The target is a LytTR family transcriptional regulator DNA-binding domain-containing protein from Paenibacillus polymyxa.

Target sequence: MIEDDHEIFGTEVVEIGELARVGFFKVSDIFFVDIFKPKKNYEVPRFHTKQGIFTVTLTLSDVKEGLPSLTALDGGRLINLKNVDFIEETPYGPIVHFLDTDYTTQMAQRKLKYFRHLVKKEPKIRRNFKEI

Starting nanobody, numbered sequentially: QVQLVESGGGLVQPGGSLRLSCAASGFYVKNVPVNWYRQVPGQGLEWVTSINVEMYNFYADSVKGRFTVSRDNPKSTVSLQMNSLKPEDTGVYYCMAFWAYYLRTIHWGQGTQVTVSS

Folding the sequences together gives this model.
Amino acid sequence: MIEDDHEIFGTEVVEIGELARVGFFKVSDIFFVDIFKPKKNYEVPRFHTKQGIFTVTLTLSDVKEGLPSLTALDGGRLINLKNVDFIEETPYGPIVHFLDTDYTTQMAQRKLKYFRHLVKKEPKIRRNFKEI
Amino acid sequence: QVQLVESGGGLVQPGGSLRLSCAASGFYVKNVPVNWYRQVPGQGLEWVTSINVEMYNFYADSVKGRFTVSRDNPKSTVSLQMNSLKPEDTGVYYCMAFWAYYLRTIHWGQGTQVTVSS
Repeated sequence: MIEDDHEIFGTEVVEIGELARVGFFKVSDIFFVDIFKPKKNYEVPRFHTKQGIFTVTLTLSDVKEGLPSLTALDGGRLINLKNVDFIEETPYGPIVHFLDTDYTTQMAQRKLKYFRHLVKKEPKIRRNFKEI
Repeated sequence: QVQLVESGGGLVQPGGSLRLSCAASGFYVKNVPVNWYRQVPGQGLEWVTSINVEMYNFYADSVKGRFTVSRDNPKSTVSLQMNSLKPEDTGVYYCMAFWAYYLRTIHWGQGTQVTVSS
């Protein structure tokens, strides 16, 4: 089990021509992880965090194994439930909102049944994560 | 015990070349991605290049065409050939190997100094 205080070393996702800087983020800083494809047939996990957006030279499966506290939403996304604010139902599928950021990610409609306690009922502008 | 040791740095004039080595012990470098980073004076640590297990090599825009990363599996080393060196390439160069359990613990060495100066 990974401690929330463990740091991960990653490469910042930057615009073409900018320096690809590196940084550290804690597991507790992670909002969600998705897939980034810098080249055809090559995928790396992309971490959306309080410290910015980073990639690591691994696979998403490696991240699932190494960070078991993250929850899979589908074959291409992991979330940190501790940073989820609420889930918004939309005509185009559910959207996960995170605490203290504008970051969002989609989730599979079929998975919503496992997270109904997070579905938006009467959201406040700023809320801590609540169990129902 | 897992160790990575960087070597091959030195002082070189602009336009010169150096070959850095990253020697691994305690693990088999063939099966893991390896990245090179550098700490430039007055700036943060930046990514330079990656070599993955499937022979894909990736380079930062600032070094593309000048640097070549390679792997010697029998010797358990990764090398960085640096050609057409510029003053802005000056810094301490580190290698790092990545695999799933390294998300919990980062192992990197003390680095090797590269100085490009006339």

Every structure and binding effect described here was predicted by computation, not measured.

The first variant combined N35S, Y56V and W99M, and ranked far worse than the starting design. In the nanobody, Asn35 of CDR1 had hydrogen-bonded to the target's Thr57, Tyr56 of CDR2 had rested against target Tyr42, and Trp99 of CDR3 had grazed target Leu58. The smaller replacements may have fallen short of those partners, but the variant could not be placed reliably on the target.

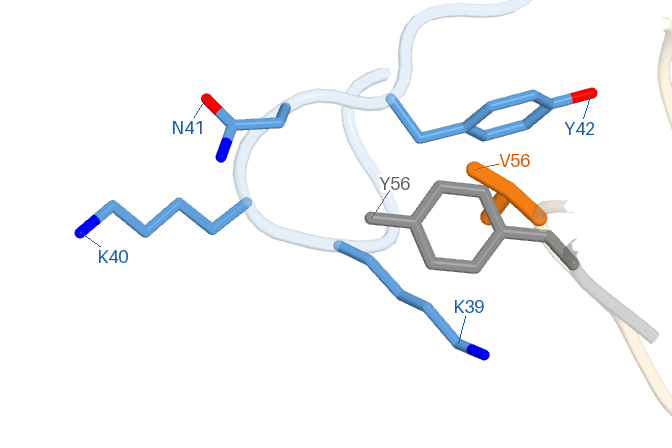
Y56V near target Lys39, Asn41 and Tyr42, with the old side chain gray, the new one orange and target residues blue. Each close-up shows one of several predicted models, with close polar atoms joined by dashes; some don't hold up in repeat predictions, and the text doesn't count them.

F98R, R104V and I106R, all in CDR3, also ranked far lower. Phe98 had packed against the target's Val56 and Leu58, and Ile106 against its Phe9 and Phe24, while Arg104 made only glancing contact. No dependable binding mode emerged, plausibly because charged arginines were a poor match for that hydrophobic surface.

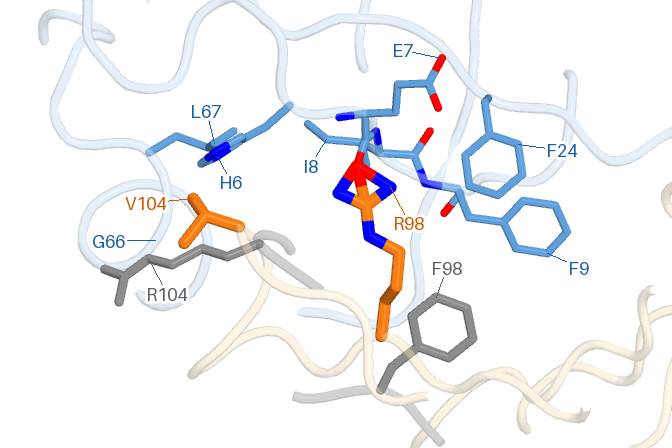
R104V and F98R with target His6, Phe9, Phe24 and Gly66.

With P33H, F98L and L103R, the ranking fell far below the start. Nanobody Pro33 had lain against target Thr57, and Phe98 beside target Val56 and Leu58. Leu103 of CDR3 had nestled among the target's Ile8, Leu58, Val63 and Leu67. Burying a charge there would probably be costly, though the uncertain complex could not single out a cause.

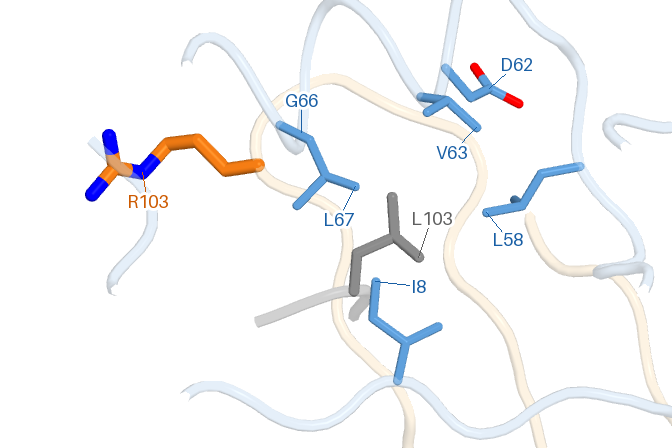
L103R, overlaid on the earlier pose, with target Ile8, Leu58, Val63 and Leu67.

Next came Y56R, F58R and L103F, which ranked far worse and left the nanobody's position unresolved. The CDR2 rings had both contacted target Tyr42, with Phe58 also touching target Lys39. Arginines may have been repelled by that lysine, and phenylalanine may have crowded the space Leu103 had filled.

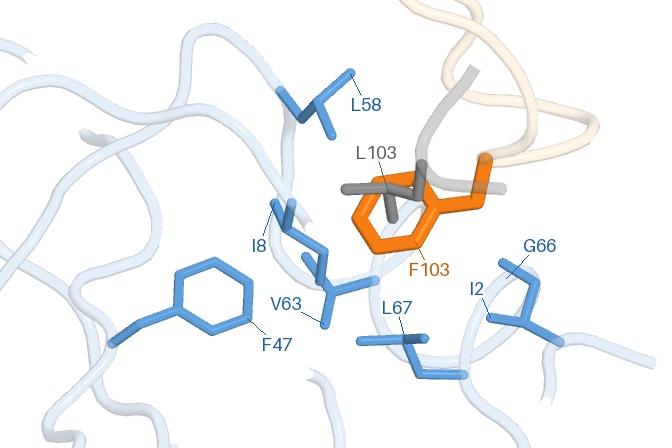
L103F among target Ile8, Phe47, Leu58, Val63 and Leu67.

On its own, Y102N in CDR3 ranked worse. Tyr102 had made no consistent contact with the target, yet the asparagine variant had no reliable placement. The contacts did not explain this result.

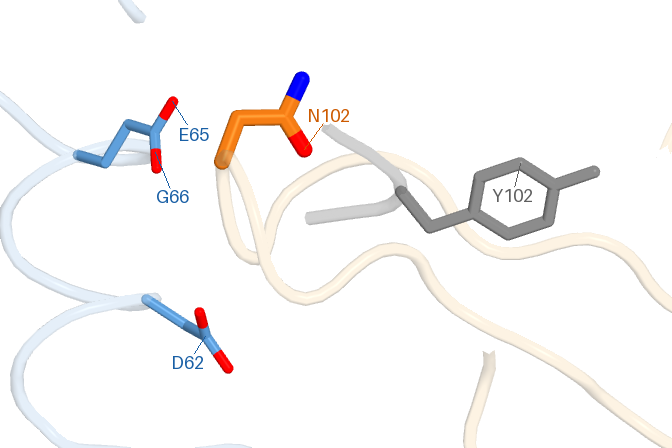
Y102N, overlaid on the earlier pose, near target Asp62, Glu65 and Gly66.

The combination of N52S, F58I and F98I ranked far higher and replaced the start as the working design. In CDR2, Ser52 packed against target Tyr42, which asparagine had only brushed. Ile58 kept the contacts with target Lys39 and Tyr42 and added Pro38. In CDR3, Ile98 held on to target Leu58 but gave up Val56.

Elsewhere, nanobody Asn57 gained a backbone hydrogen bond to target Lys39, and Tyr102 settled against target Phe9 and bonded to its backbone, while Pro33 eased away from target Thr57. Smaller side chains may have let both loops seat more closely, but no single mutation could be credited.

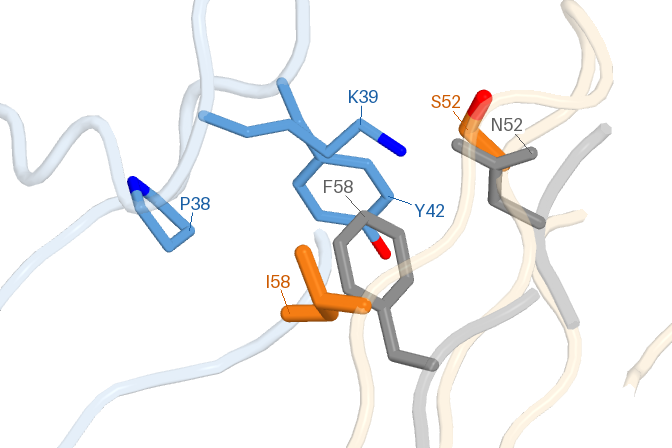
F58I and N52S beside target Pro38, Lys39 and Tyr42.

Y56F ranked lower than the new working design. Phenylalanine packed against the target's Asn41 and Tyr42 just as tyrosine had. Farther off, Pro33 returned to target Thr57, while Tyr102 lost its hydrogen bond and its packing with target Phe9 and Val56. Removing the hydroxyl may have shifted the nanobody, though the local contacts did not show how.

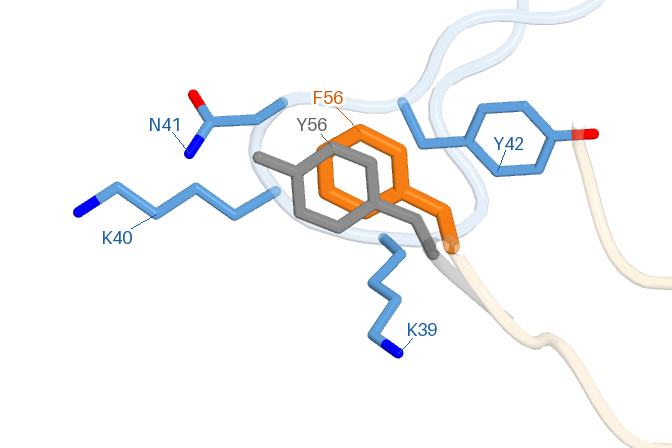
Y56F beside target Lys39, Asn41 and Tyr42.

A single CDR3 mutation, R104S, ranked far worse. Arginine had made a backbone hydrogen bond with target His6, and serine still bonded to that residue. However, nanobody Tyr102 let go of target Phe9 and Val56, suggesting that the long arginine helped hold the loop in place.

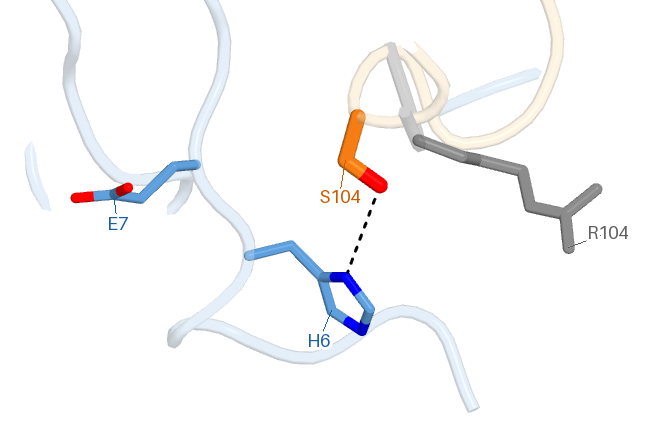
R104S next to target His6 and Glu7.

L103V, too, ranked far below the working design. Leu103 had made a backbone hydrogen bond with target His6 and packed among target Ile8, Leu58, Val63, Gly66 and Leu67. With valine, no credible complex was predicted. Valine is also hydrophobic, but it is shorter and branches nearer the backbone, so this pocket appeared to need leucine's reach and shape.

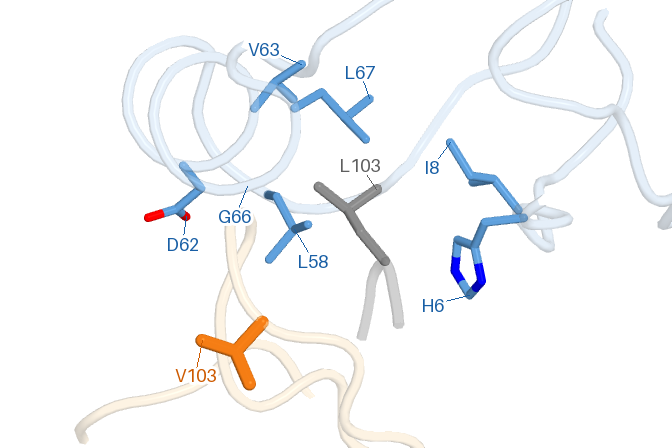
L103V, overlaid on the earlier pose, with target Ile8, Leu58, Val63 and Leu67.

Together, N57D, L103K and R104S ranked far lower. Asn57 had hydrogen-bonded to target Lys39, and Leu103 and Arg104 to target His6, but the variant's contacts could not be established. R104S had already hurt by itself, and lysine brought a charge to the leucine's hydrophobic pocket, so little could be learned about Asp57.

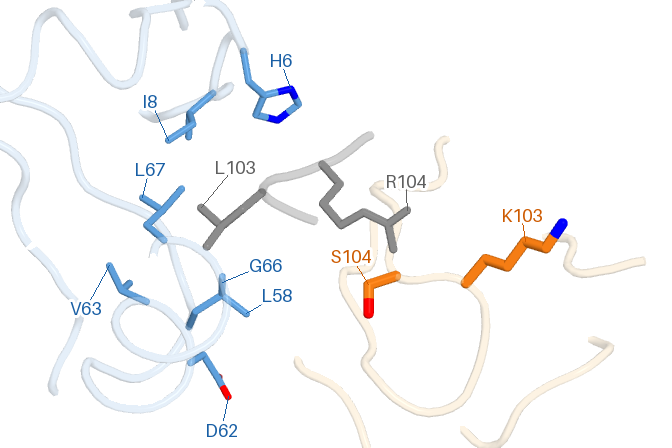
L103K and R104S, overlaid on the earlier pose, with target His6, Ile8, Leu58 and Val63.

In CDR1, P33K ranked far worse and left the binding mode in doubt. Pro33 had only skimmed target Thr57, so lost contact was an unlikely explanation. The long, charged lysine may not have fitted, or the loop may have missed proline's rigidity.

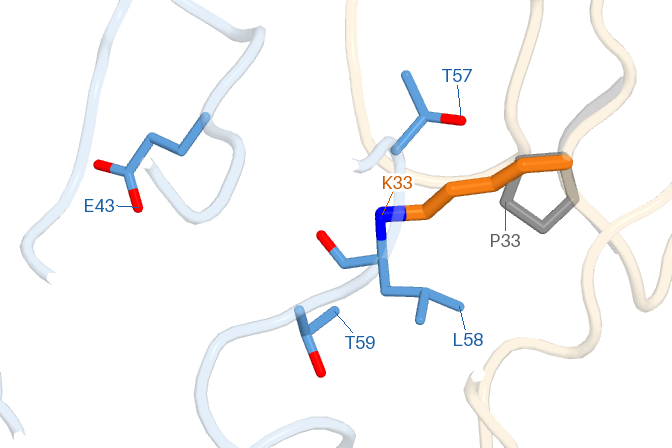
P33K, overlaid on the earlier pose, near target Glu43, Thr57 and Leu58.

The variant carrying Y56R, N57D and L103P ranked far lower, with no trustworthy placement. It replaced the ring lying against target Asn41 and Tyr42, altered a partner of target Lys39, and removed the pocket-filling leucine. Proline also lacks a backbone NH and restricts loop shape, either of which could have disturbed the bond to target His6.

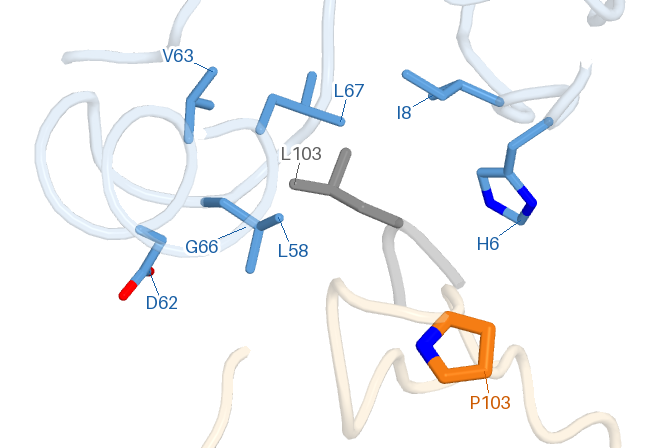
L103P, overlaid on the earlier pose, with target His6, Ile8, Leu58 and Val63.

I51P, A100G and Y102F ranked far worse as a set. Ile51 of CDR2 had hardly touched target Tyr42, Ala100 of CDR3 had packed against target Asp62, and Tyr102 had bonded to the backbone of target Phe9. The resulting complex was too uncertain to interpret. Proline could have distorted CDR2, glycine could have loosened CDR3, and phenylalanine lacked the hydrogen-bonding hydroxyl.

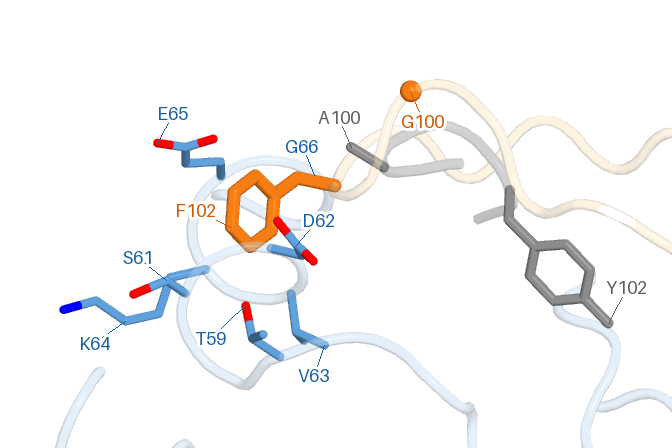
Y102F and A100G, overlaid on the earlier pose, near target Asp62, Val63 and Glu65.

For P33H, S50R and I106V, the ranking was again far lower. Pro33 and CDR2's Ser50 had both sat at the fringe of target Thr57, where bulkier residues may have clashed. Valine also shortened the side chain that met target Phe9 and Phe24. Without a settled binding mode, these possibilities could not be separated.

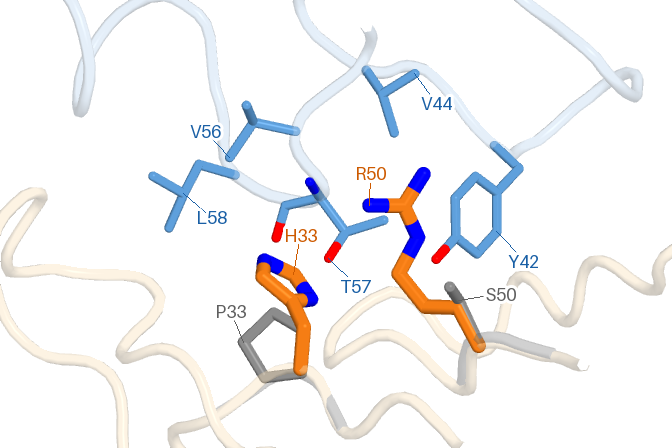
S50R and P33H, overlaid on the earlier pose, near target Tyr42, Thr57 and Leu58.

Y102R ranked worse. Tyrosine had packed against target Phe9 and Val56, whereas arginine found no lasting partner. Nanobody Leu103 and Arg104 lost their backbone hydrogen bonds to target His6, and Ile58 lost target Lys39. A different bond from Arg104 to His6, and Pro33 packing against target Thr57 and Leu58, apparently did not compensate.

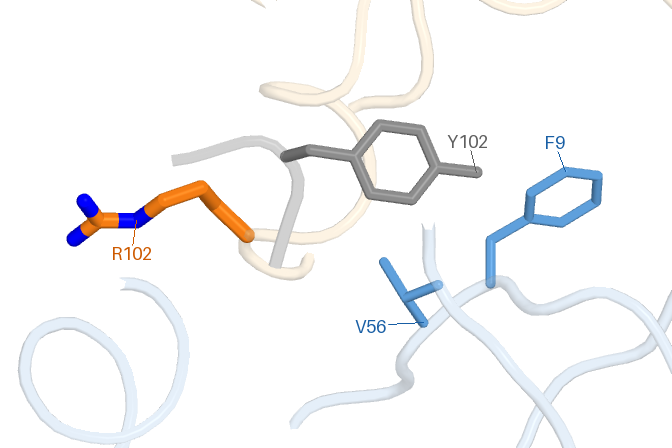
Y102R with target Phe9 and Val56.

Combining I51T, N57P and L103F ranked far lower and gave no convincing complex. Ile51 had contributed little direct contact, but proline could not reproduce Asn57's side-chain hydrogen bonding to target Lys39. As before, phenylalanine may have been too bulky for the pocket lined by target Ile8, Leu58 and Val63.

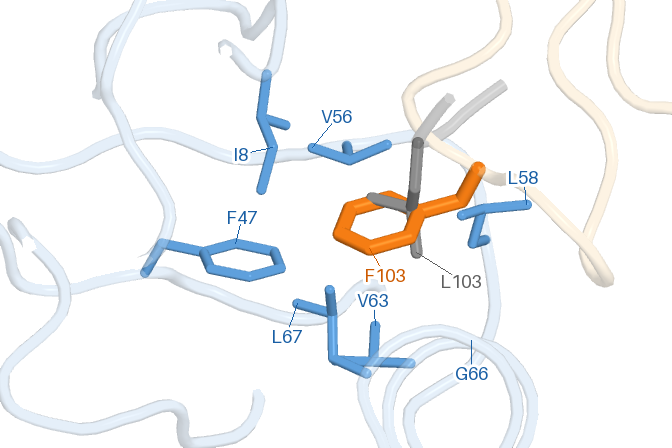
L103F among target Ile8, Leu58, Val63 and Leu67.

By itself, N57D ranked better and became the working design. Aspartate kept the backbone hydrogen bond to target Lys39 and turned the side-chain hydrogen bond into a salt bridge. Adding a complementary charge with almost no change in size was the likely benefit. Framework Asp61 also gained packing against target Ile16, although Tyr102 lost its hydrogen bond to target Phe9. The earlier variants containing N57D had probably been held back by their other mutations.

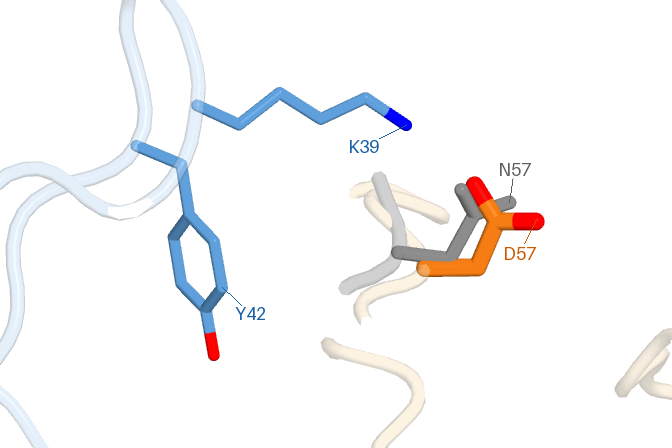
N57D beside target Lys39 and Tyr42.

P33A, S50D and S52K together ranked lower than that design. Ala33 packed against target Thr57, which proline had only grazed. Asp50 went from marginal contact to hydrogen bonding with target Tyr42 and Thr57. Lys52 kept serine's contact with Tyr42 and bonded to the backbone of target Glu43. Framework-adjacent Met96 in CDR3 gained target Phe9, but Tyr56 lost target Tyr42. The new bonds may not have repaid that lost ring contact and the cost of partly burying charges.

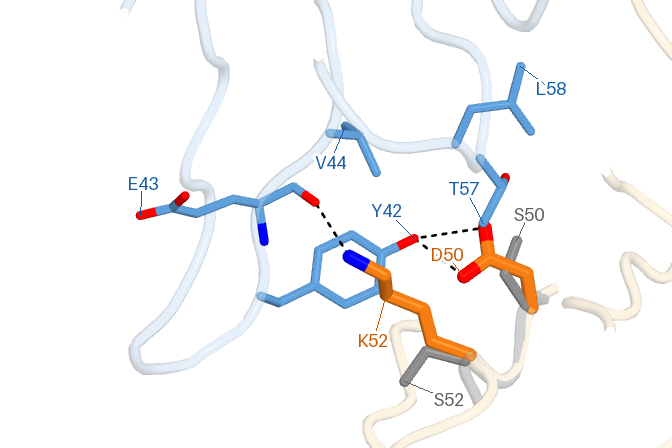
S52K and S50D near target Tyr42, Glu43 and Thr57.

The best design overall carried N52S, N57D, F58I and F98I. It ranked far higher than the start and had a confidently predicted interface.

Final sequence: QVQLVESGGGLVQPGGSLRLSCAASGFYVKNVPVNWYRQVPGQGLEWVTSISVEMYDIYADSVKGRFTVSRDNPKSTVSLQMNSLKPEDTGVYYCMAIWAYYLRTIHWGQGTQVTVSS

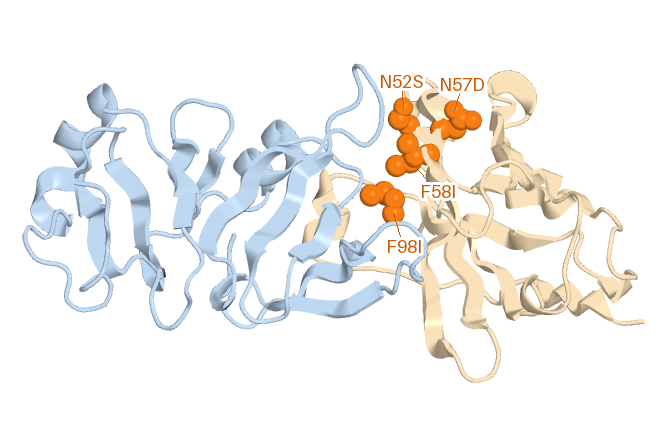
The final complex, with the target pale blue, the nanobody pale orange and side chains that differ from the start as orange spheres.

For this target, the predictions favored hydrophobic side chains of closely matched size. CDR3 did best with Leu103 among target Ile8, Leu58 and Val63, Ile98 against target Leu58, Tyr102 against target Phe9 and Val56, and Arg104 bonding to target His6 and Gly66. Nanobody Tyr37, Leu45, Ile106 and Trp108 also covered target Phe9, while Trp47 met target Thr11 and Ala20, and Asn35 bonded to target Thr57. Those supporting positions were never tested individually.

In CDR2, the predictions favored a small Ser52, an aromatic Tyr56 and an aliphatic Ile58 around target Tyr42, with an acidic Asp57 facing target Lys39. They argued against shortening Leu103 or Arg104, replacing Tyr102, removing the Tyr56 hydroxyl or putting lysine at position 33. Charges aimed at the hydrophobic patch and new prolines in the loops also fared poorly, though those were judged only in combination with other mutations.